Biochemist: The target is DNA-directed RNA polymerase subunit Rpo11 from Candidatus Micrarchaeota, or possibly one domain of it: MEVKVLAKEKNVLELELEGGDRSLAQVIAERLNQEKDVDFAAYKVDHPLVSDPRLYVRTKKGDPVKLVLDTLKEIKKEVADFRKQFVEISK

The starting nanobody, numbered sequentially, is: QVQLVESGGGLVQAGGSLRLSCTASGRTDNIITMAWFRQAPGKEREFLATVGWLSGITYYMDSVKGRFTISRDKGKNTVYLQMDSLKPEDTAVYYCTADDIRLQDDLYWGQGTQVTVSS

Structure prediction before any mutation:
């Protein structure tokens, strides 16, 4: 999966997820929509024959890039915690 | 809510050119892409081209690549389809669409404009 920036403005970020997994993009968008500073985030595919999936983020305030990074840190932390608990189950 | 109004359709000779316009009104601040479709009599609706509203990046189906050009003017809330080297098989109703950041598996559609290409 390769991430390309299609547009970057004060409160708007548009990314193209080349070869991207739909489920990951949807989880990121869903989590972004839970943030108070996020107006709306969405995963979109214009047309499967001609374009890759895209992630749109609009913020009420704050840098959308920073909000995406913070969200990714949160997801990473949750996955790490789940893995840690699962290791205990395997003992 | 977004309203889309197409214009510029009509009758043109084969080999000729036509420029379609589509103006968006209403809650347009959420528009992320605009696109053109067409439907010929007895055929399924066909996607033609799309343009990213912020990026200006365009995509075309092979059937129209090189002959049709999609463009947008953000200041006028308008998308265009320049159609060159028209053929009788281009005869159809042409529809403008807009995708909105909040829509899911749906689009706003215009009412369509008829393009007729005579031999």
């Amino acid at each position: 999966m390769e991430v390309k920036v299609l547009a970057k403005e004060k409160n708007v970020l548009e990314l193209e997820l080349e070869g991207g997994d739909r489920s990951l993009a949807q989880v990121i968008a869903e989590r972004l929509n839970q943030e108070k500073d996020v107006d709306f985030a969405a995963y979109k595919v214009d047309h499967p024959l001609v374009s890759d999936p895209r992630l749109y983020v609009r913020t009420k305030k704050g840098d959308p890039v920073k909000l995406v990074l913070d969200t990714l840190k949160e997801i990473k932390k949750e996955v790490a915690d789940f893995r840690k608990q699962f290791v205990e189950i395997s003992k | 809510q977004v309203q889309l109004v197409e214009s510029g359709g009509g009758l043109v000779q084969a080999g000729g050119s036509l420029r379609l316009s589509c103006t968006a009104s209403g809650r347009t601040d959420n528009i992320i892409t605009m696109a053109w479709f067409r439907q010929a009599p007895g055929k399924e609706r066909e996607f033609l081209a799309t343009v990213g509203w912020l990026s200006g990046i365009t995509y075309y189906m092979d059937s129209v690549k090189g002959r049709f050009t999609i463009s947008r003017d953000k200041g006028k809330n308008t998308v265009y389809l320049q159609m060159d080297s028209l053929k009788p098989e281009d005869t159809a109703v042409y529809y403008c669409t807009a995708d909105d950041i909040r829509l899911q598996d749906d689009l706003y559609w215009g009412q369509g404009t008829q393009v007729t290409v005579s031999s």

Structural biologist: Nothing here is measured; all structures and effects on binding are computed predictions.

Biochemist: Would R102W/L103E, in CDR3, compromise the binder's hold on the target?

Structural biologist: Yes, the predicted loss is large, so the starting design remains the incumbent. Its Arg102 pairs with the target's Asp39 and rests against Phe40, while its Leu103 backbone hydrogen-bonds to the target's Lys44. The variant has no reliable pose, but removing a positive charge and adding a negative one near an aspartate may hurt.

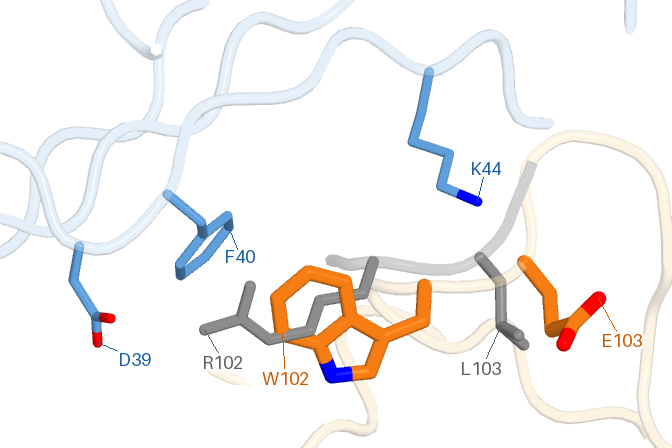
R102W/L103E beside target Asp39, Phe40 and Lys44, with old side chains gray, new ones orange and target residues blue. In every panel, a dashed line is a polar contact in that particular model; the text counts only contacts that most of the models share.

Biochemist: Is Y59E/I101L likely to gain or lose affinity?

Structural biologist: It is predicted to gain a great deal, and becomes the incumbent. In CDR2, Tyr59 hydrogen-bonded to the target's Glu16 and lay against Val50 and Ser51; glutamate instead forms a salt bridge with the target's Arg54. In CDR3, leucine keeps isoleucine's contacts with target Phe40 and Tyr56 and adds Ala42 and Arg58. Either the charge pair or the broader packing could be responsible.

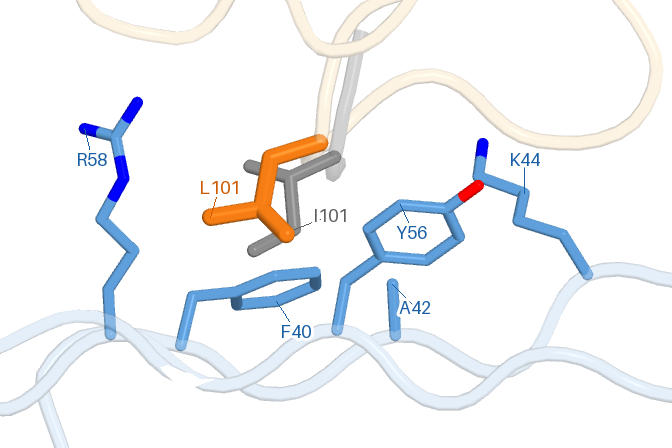
I101L among target Phe40, Ala42, Tyr56 and Arg58.

Biochemist: Does I32V/T33S/I57K disrupt association?

Structural biologist: No, predicted association improves, and this becomes the incumbent. In CDR1, valine keeps isoleucine's packing against target Lys44 and Tyr56, and residue 33 only grazes the target either way. In CDR2, Ile57 merely brushed target Leu6, whereas lysine pairs with Glu16, despite the positive Arg54 nearby. The binder's Thr50 also gains a hydrogen bond to target Asp46. No single mutation can take the credit.

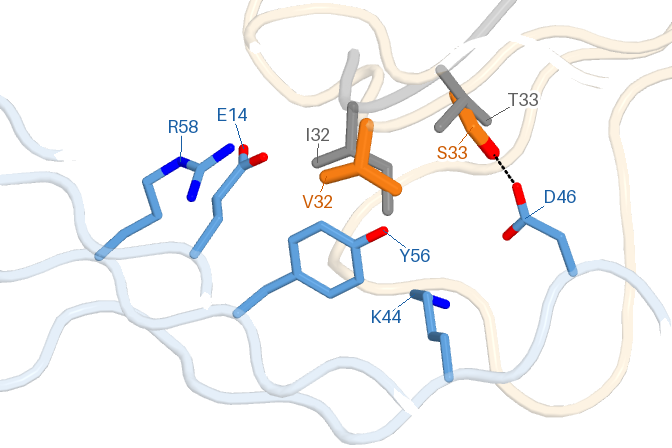
I32V/T33S near target Lys44, Asp46 and Tyr56.

Biochemist: Would V32I/K57H loosen the hold?

Structural biologist: Yes, sharply in the prediction, so the incumbent stays. Isoleucine touches the same target residues as valine. Histidine, mostly uncharged, lies against target Leu6 and gives up the Glu16 salt bridge, and the binder's Glu59 loses its bridge to target Arg54. Losing both pairs is a plausible cause.

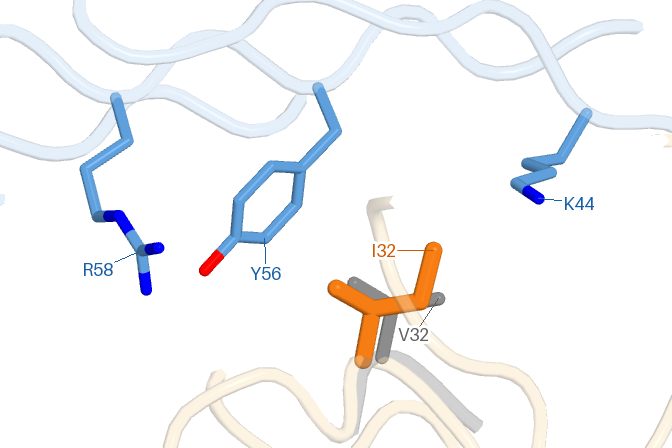
V32I beside target Lys44, Tyr56 and Arg58.

Biochemist: How does affinity fare with S33R/K57E?

Structural biologist: It is expected to fall steeply. Arg33 gains a salt bridge to target Asp46 but approaches the target's Arg54. Glu57 pairs with that arginine but faces target Glu16, formerly lysine's partner. The binder's Thr50 also lets go of Asp46. Each new bridge brings a repulsion, on a surface where opposite charges sit close together.

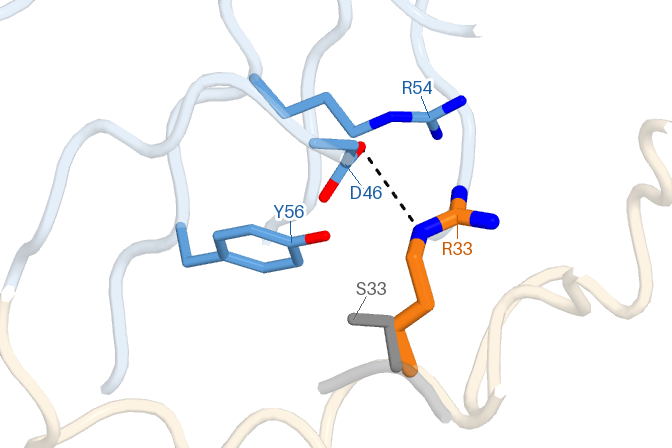
S33R near target Asp46, Arg54 and Tyr56.

Biochemist: Does V32I/D99P/L103M interfere with association?

Structural biologist: Yes, the modelled disruption is severe. In CDR3, proline still touches target Lys44 but cannot replace Asp99's salt bridge. The backbone hydrogen bonds from binder positions 100 and 103 to that lysine vanish, and Ile32 shifts from it toward target Phe40. Proline may distort the loop, though its effect isn't isolated.

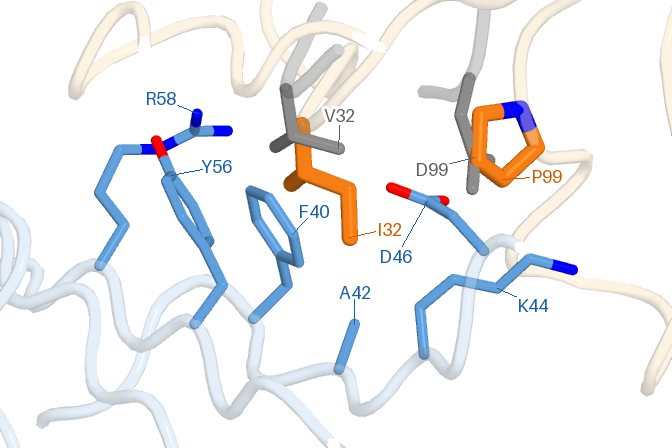
V32I/D99P around target Phe40, Lys44 and Tyr56.

Biochemist: Would T50I/R102N weaken the grip?

Structural biologist: Yes, greatly by prediction, and no dependable pose emerges. Isoleucine lacks the hydroxyl that lets Thr50, in CDR2, hydrogen-bond to target Asp46. Asparagine lacks the charge Arg102 offers target Asp39. Either loss could matter.

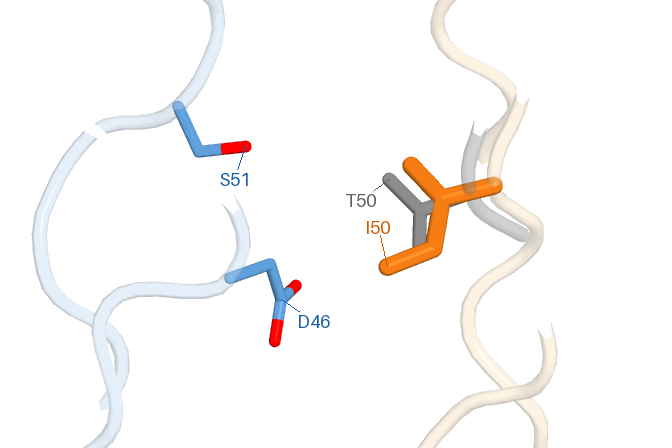
T50I beside target Asp46 and Ser51.

Biochemist: Should T50D/L54M raise or lower affinity?

Structural biologist: Lower it considerably, the model says. Asp50 replaces the hydrogen bond to target Asp46 with a like charge, the likelier culprit. At CDR2 position 54, leucine lay against target Ala7 and Glu14, while methionine lies against Glu9 and Glu14.

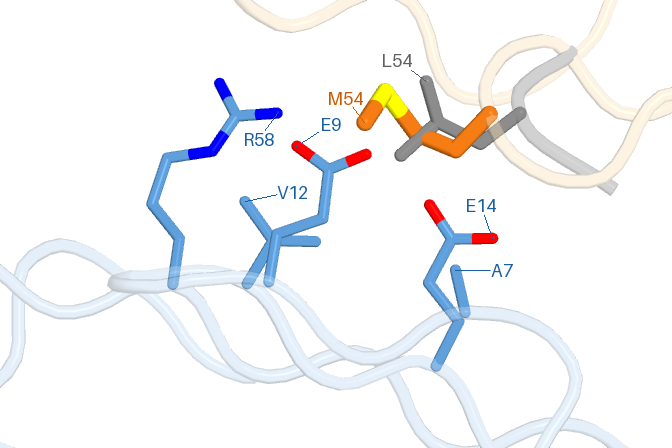
L54M near target Ala7, Glu9 and Glu14.

Biochemist: Is association disrupted by T58K/E59Y/L103Y?

Structural biologist: Yes, heavily in the prediction. CDR2 residue 58 makes no lasting contact either way. Tyr59 regains its hydrogen bond to target Glu16, but forfeits the Arg54 salt bridge and a hydrogen bond that Glu59 makes to Ser51 in the incumbent. Tyr103 only skims target Lys44, losing the backbone bond.

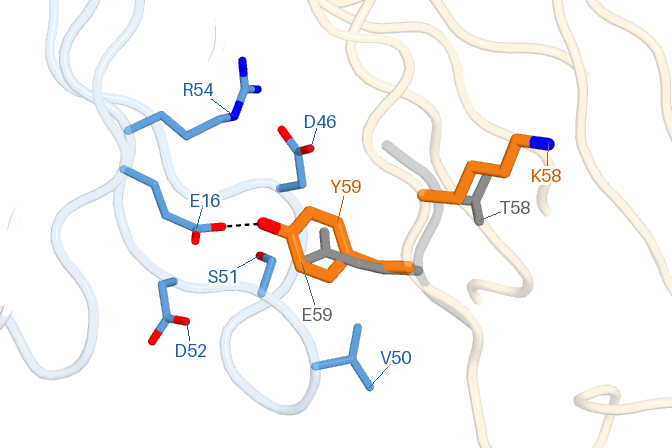
E59Y/T58K near target Glu16, Ser51 and Arg54.

Biochemist: Would V32Q/L101E/R102Y compromise the hold?

Structural biologist: Yes, the computed hold is far weaker, with no trustworthy pose. Val32 and Leu101 both cover the target's Tyr56, and Leu101 also covers Phe40, so polar replacements probably suit this aromatic patch poorly. Tyrosine also cannot keep Arg102's salt bridge to target Asp39.

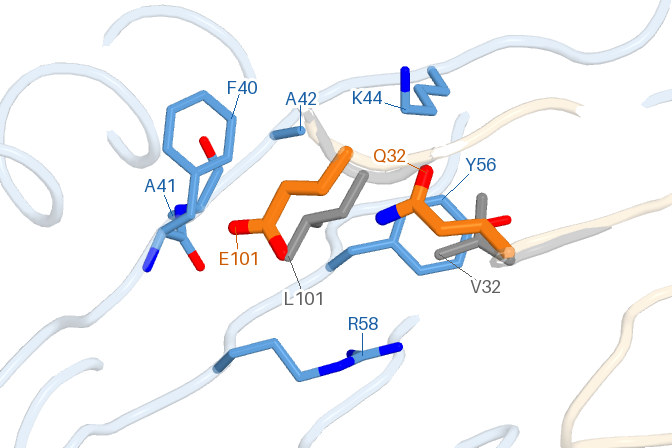
L101E/V32Q laid onto the incumbent's pose, near target Phe40, Lys44 and Tyr56.

Biochemist: Does L54V/E59Y/L103A gain or lose affinity?

Structural biologist: It is predicted to lose a lot. Val54 keeps target Ala7 and trades Glu14 for Val12, while Ala103 preserves the backbone bond to target Lys44. Tyr59 again gives up target Arg54 and the Ser51 hydrogen bond, making it the main suspect.

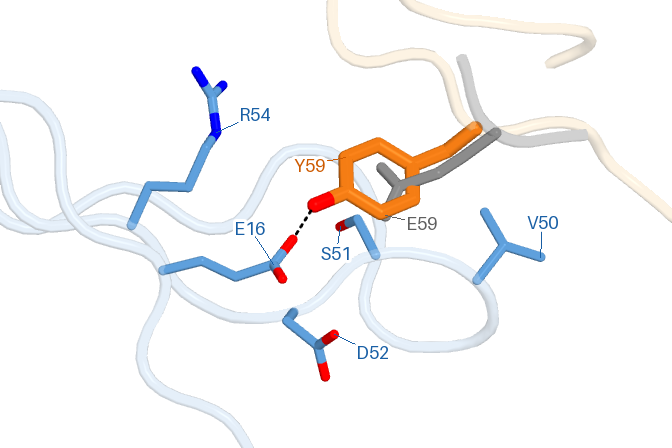
E59Y beside target Glu16, Val50, Ser51 and Arg54.

Biochemist: Does D99G/L103G disturb association?

Structural biologist: Yes, the prediction is worse, though less drastically. Gly99 loses the salt bridge and packing with target Lys44, and Gly103 hardly reaches it. The binder's Thr50 also releases target Asp46. A new backbone bond from the binder's Gln104 to that lysine may cushion the loss.

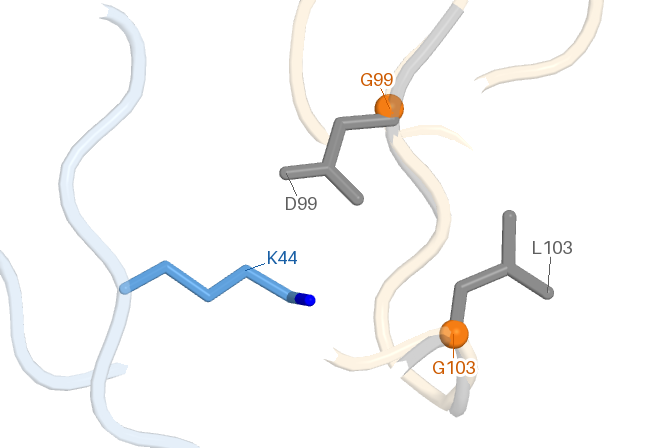
D99G/L103G beside target Lys44.

Biochemist: Would V32P/L54R/D99E undermine the hold?

Structural biologist: Yes, the predicted drop is large, and the pose is too uncertain to show why. Proline could reshape CDR1 where valine meets target Tyr56, arginine replaces leucine's nonpolar contact with target Ala7, and glutamate lengthens the partner of target Lys44.

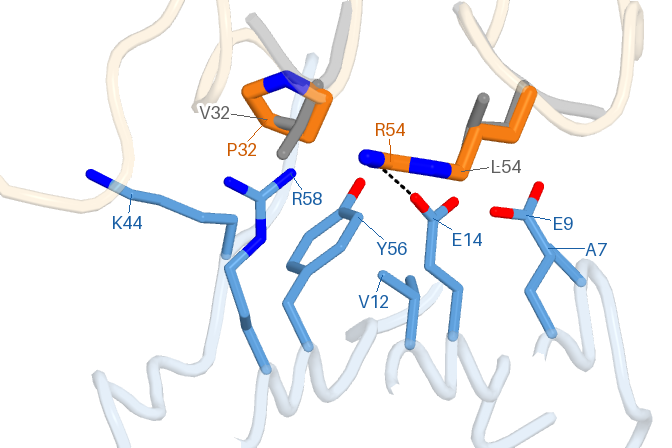
L54R/V32P near target Ala7, Glu14, Lys44 and Tyr56.

Biochemist: Which way does affinity go with R102D/L103Y?

Structural biologist: Far down in the model, again without a credible pose. Aspartate would put a negative charge where Arg102 pairs with target Asp39, probably turning attraction into repulsion. Tyrosine adds bulk where Leu103's backbone meets target Lys44.

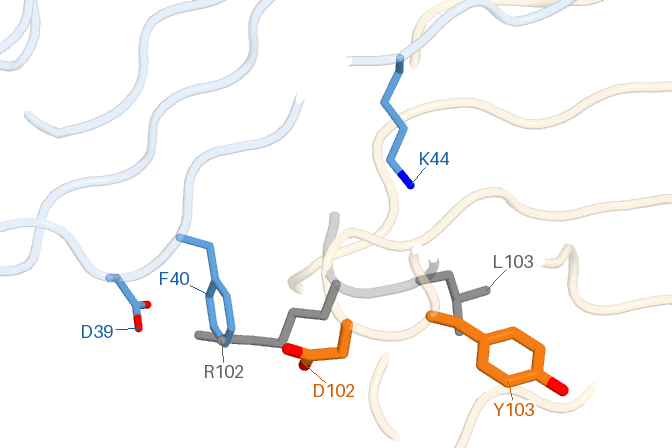
R102D/L103Y near target Asp39, Phe40 and Lys44.

Biochemist: Does L101I/R102G disrupt association?

Structural biologist: Yes, predicted association is weaker. Isoleucine keeps target Phe40 and Tyr56 but misses Arg58. Glycine loses the bridge to target Asp39 and scarcely meets Phe40. The pose survives, so losing Arg102 need not by itself explain the earlier uncertain poses.

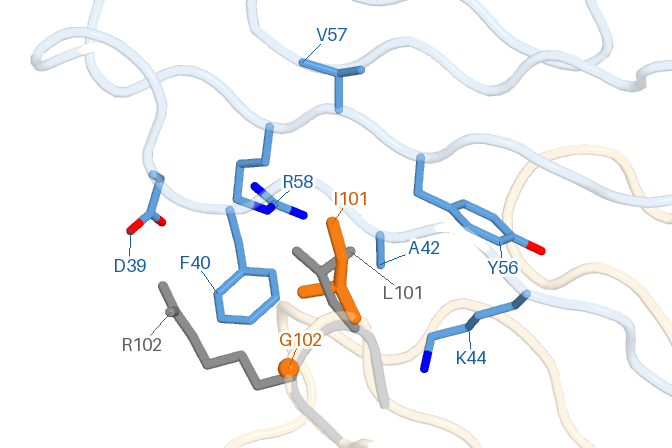
L101I/R102G among target Asp39, Phe40, Tyr56 and Arg58.

Biochemist: Would V32I/E59Y/D105G loosen the grip?

Structural biologist: Yes, the expected loss is large. Ile32 keeps valine's contacts, and CDR3 residue 105 has no stable contact before or after. Tyr59 once more abandons target Arg54. Every return to tyrosine fares badly, with different companions, which suggests glutamate matters even though it sits near target Glu16 and Asp46.

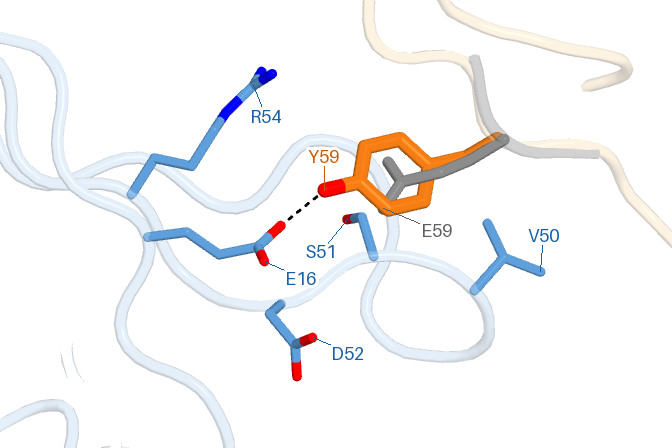
E59Y near target Glu16, Ser51 and Arg54.

Biochemist: Is V32W/T50H likely to gain or lose affinity?

Structural biologist: Likely to lose heavily, with no convincing pose predicted. Both put rings in place of small side chains. Tryptophan may crowd target Lys44 and Tyr56, and histidine may not fit where threonine bonds to target Asp46.

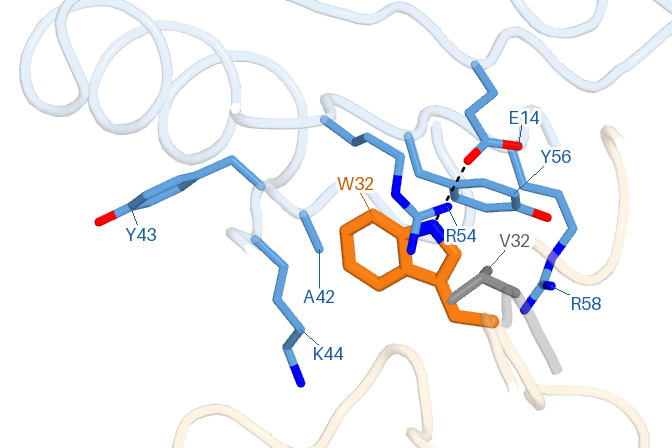
V32W beside target Lys44 and Tyr56.

Biochemist: Does D100I/L103H impair association?

Structural biologist: Yes, it is computed to weaken. In CDR3, Ile100 retains aspartate's backbone bond to target Lys44, as main-chain bonds can survive a side-chain swap. His103 loses its own bond to that lysine, and the binder's Leu101 slips off target Arg58. Those losses may explain the decline.

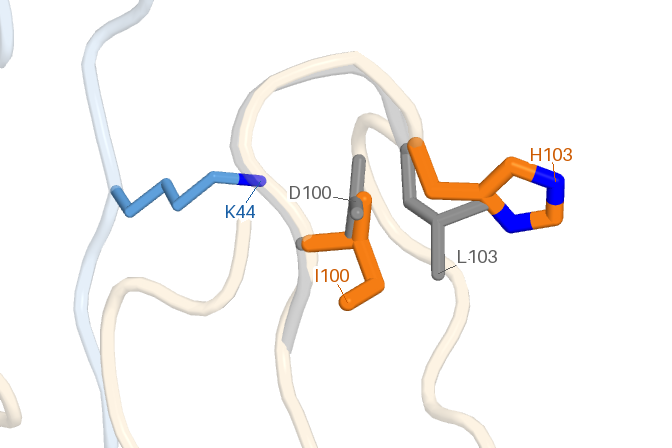
D100I/L103H beside target Lys44.

Biochemist: Which design comes out best overall?

Structural biologist: The incumbent from round three, carrying I32V/T33S/I57K/Y59E/I101L. It is predicted to bind far better than the start, with moderate confidence in its interface. Its sequence is: QVQLVESGGGLVQAGGSLRLSCTASGRTDNIVSMAWFRQAPGKEREFLATVGWLSGKTEYMDSVKGRFTISRDKGKNTVYLQMDSLKPEDTAVYYCTADDLRLQDDLYWGQGTQVTVSS

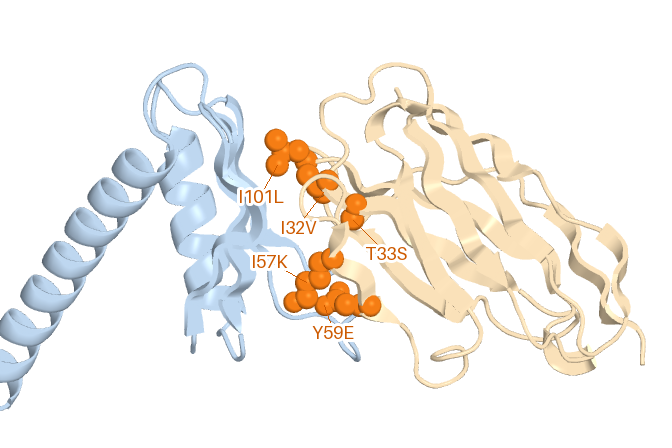
The final complex, with the target pale blue, the binder pale orange and side chains that differ from the start as orange spheres.

Biochemist: What does this target want from a binder?

Structural biologist: The predictions favor matched charges around modest hydrophobic side chains, although mutations always come in groups, so individual roles are inferred. The binder's Lys57 pairs with target Glu16, Glu59 with target Arg54, Asp99 with target Lys44, and Arg102 with target Asp39. A small hydroxyl side chain at binder position 50 suits target Asp46. Valine at 32 and leucine at 101 cover the target's patch around Phe40 and Tyr56, while the binder's backbone at 100 and 103 holds target Lys44. At the edges, the binder's Leu54 meets target Ala7 and Glu14, and its framework Phe47 and Met61 meet the target's loop from His47 to Val50.

The predictions argue against removing or reversing those charges, tyrosine at 59, bulky or polar residues at 32, acids at 50 or 101, and proline or glycine at 99. A new salt bridge is no assurance of a predicted gain when it brings a like charge close or displaces an existing bond.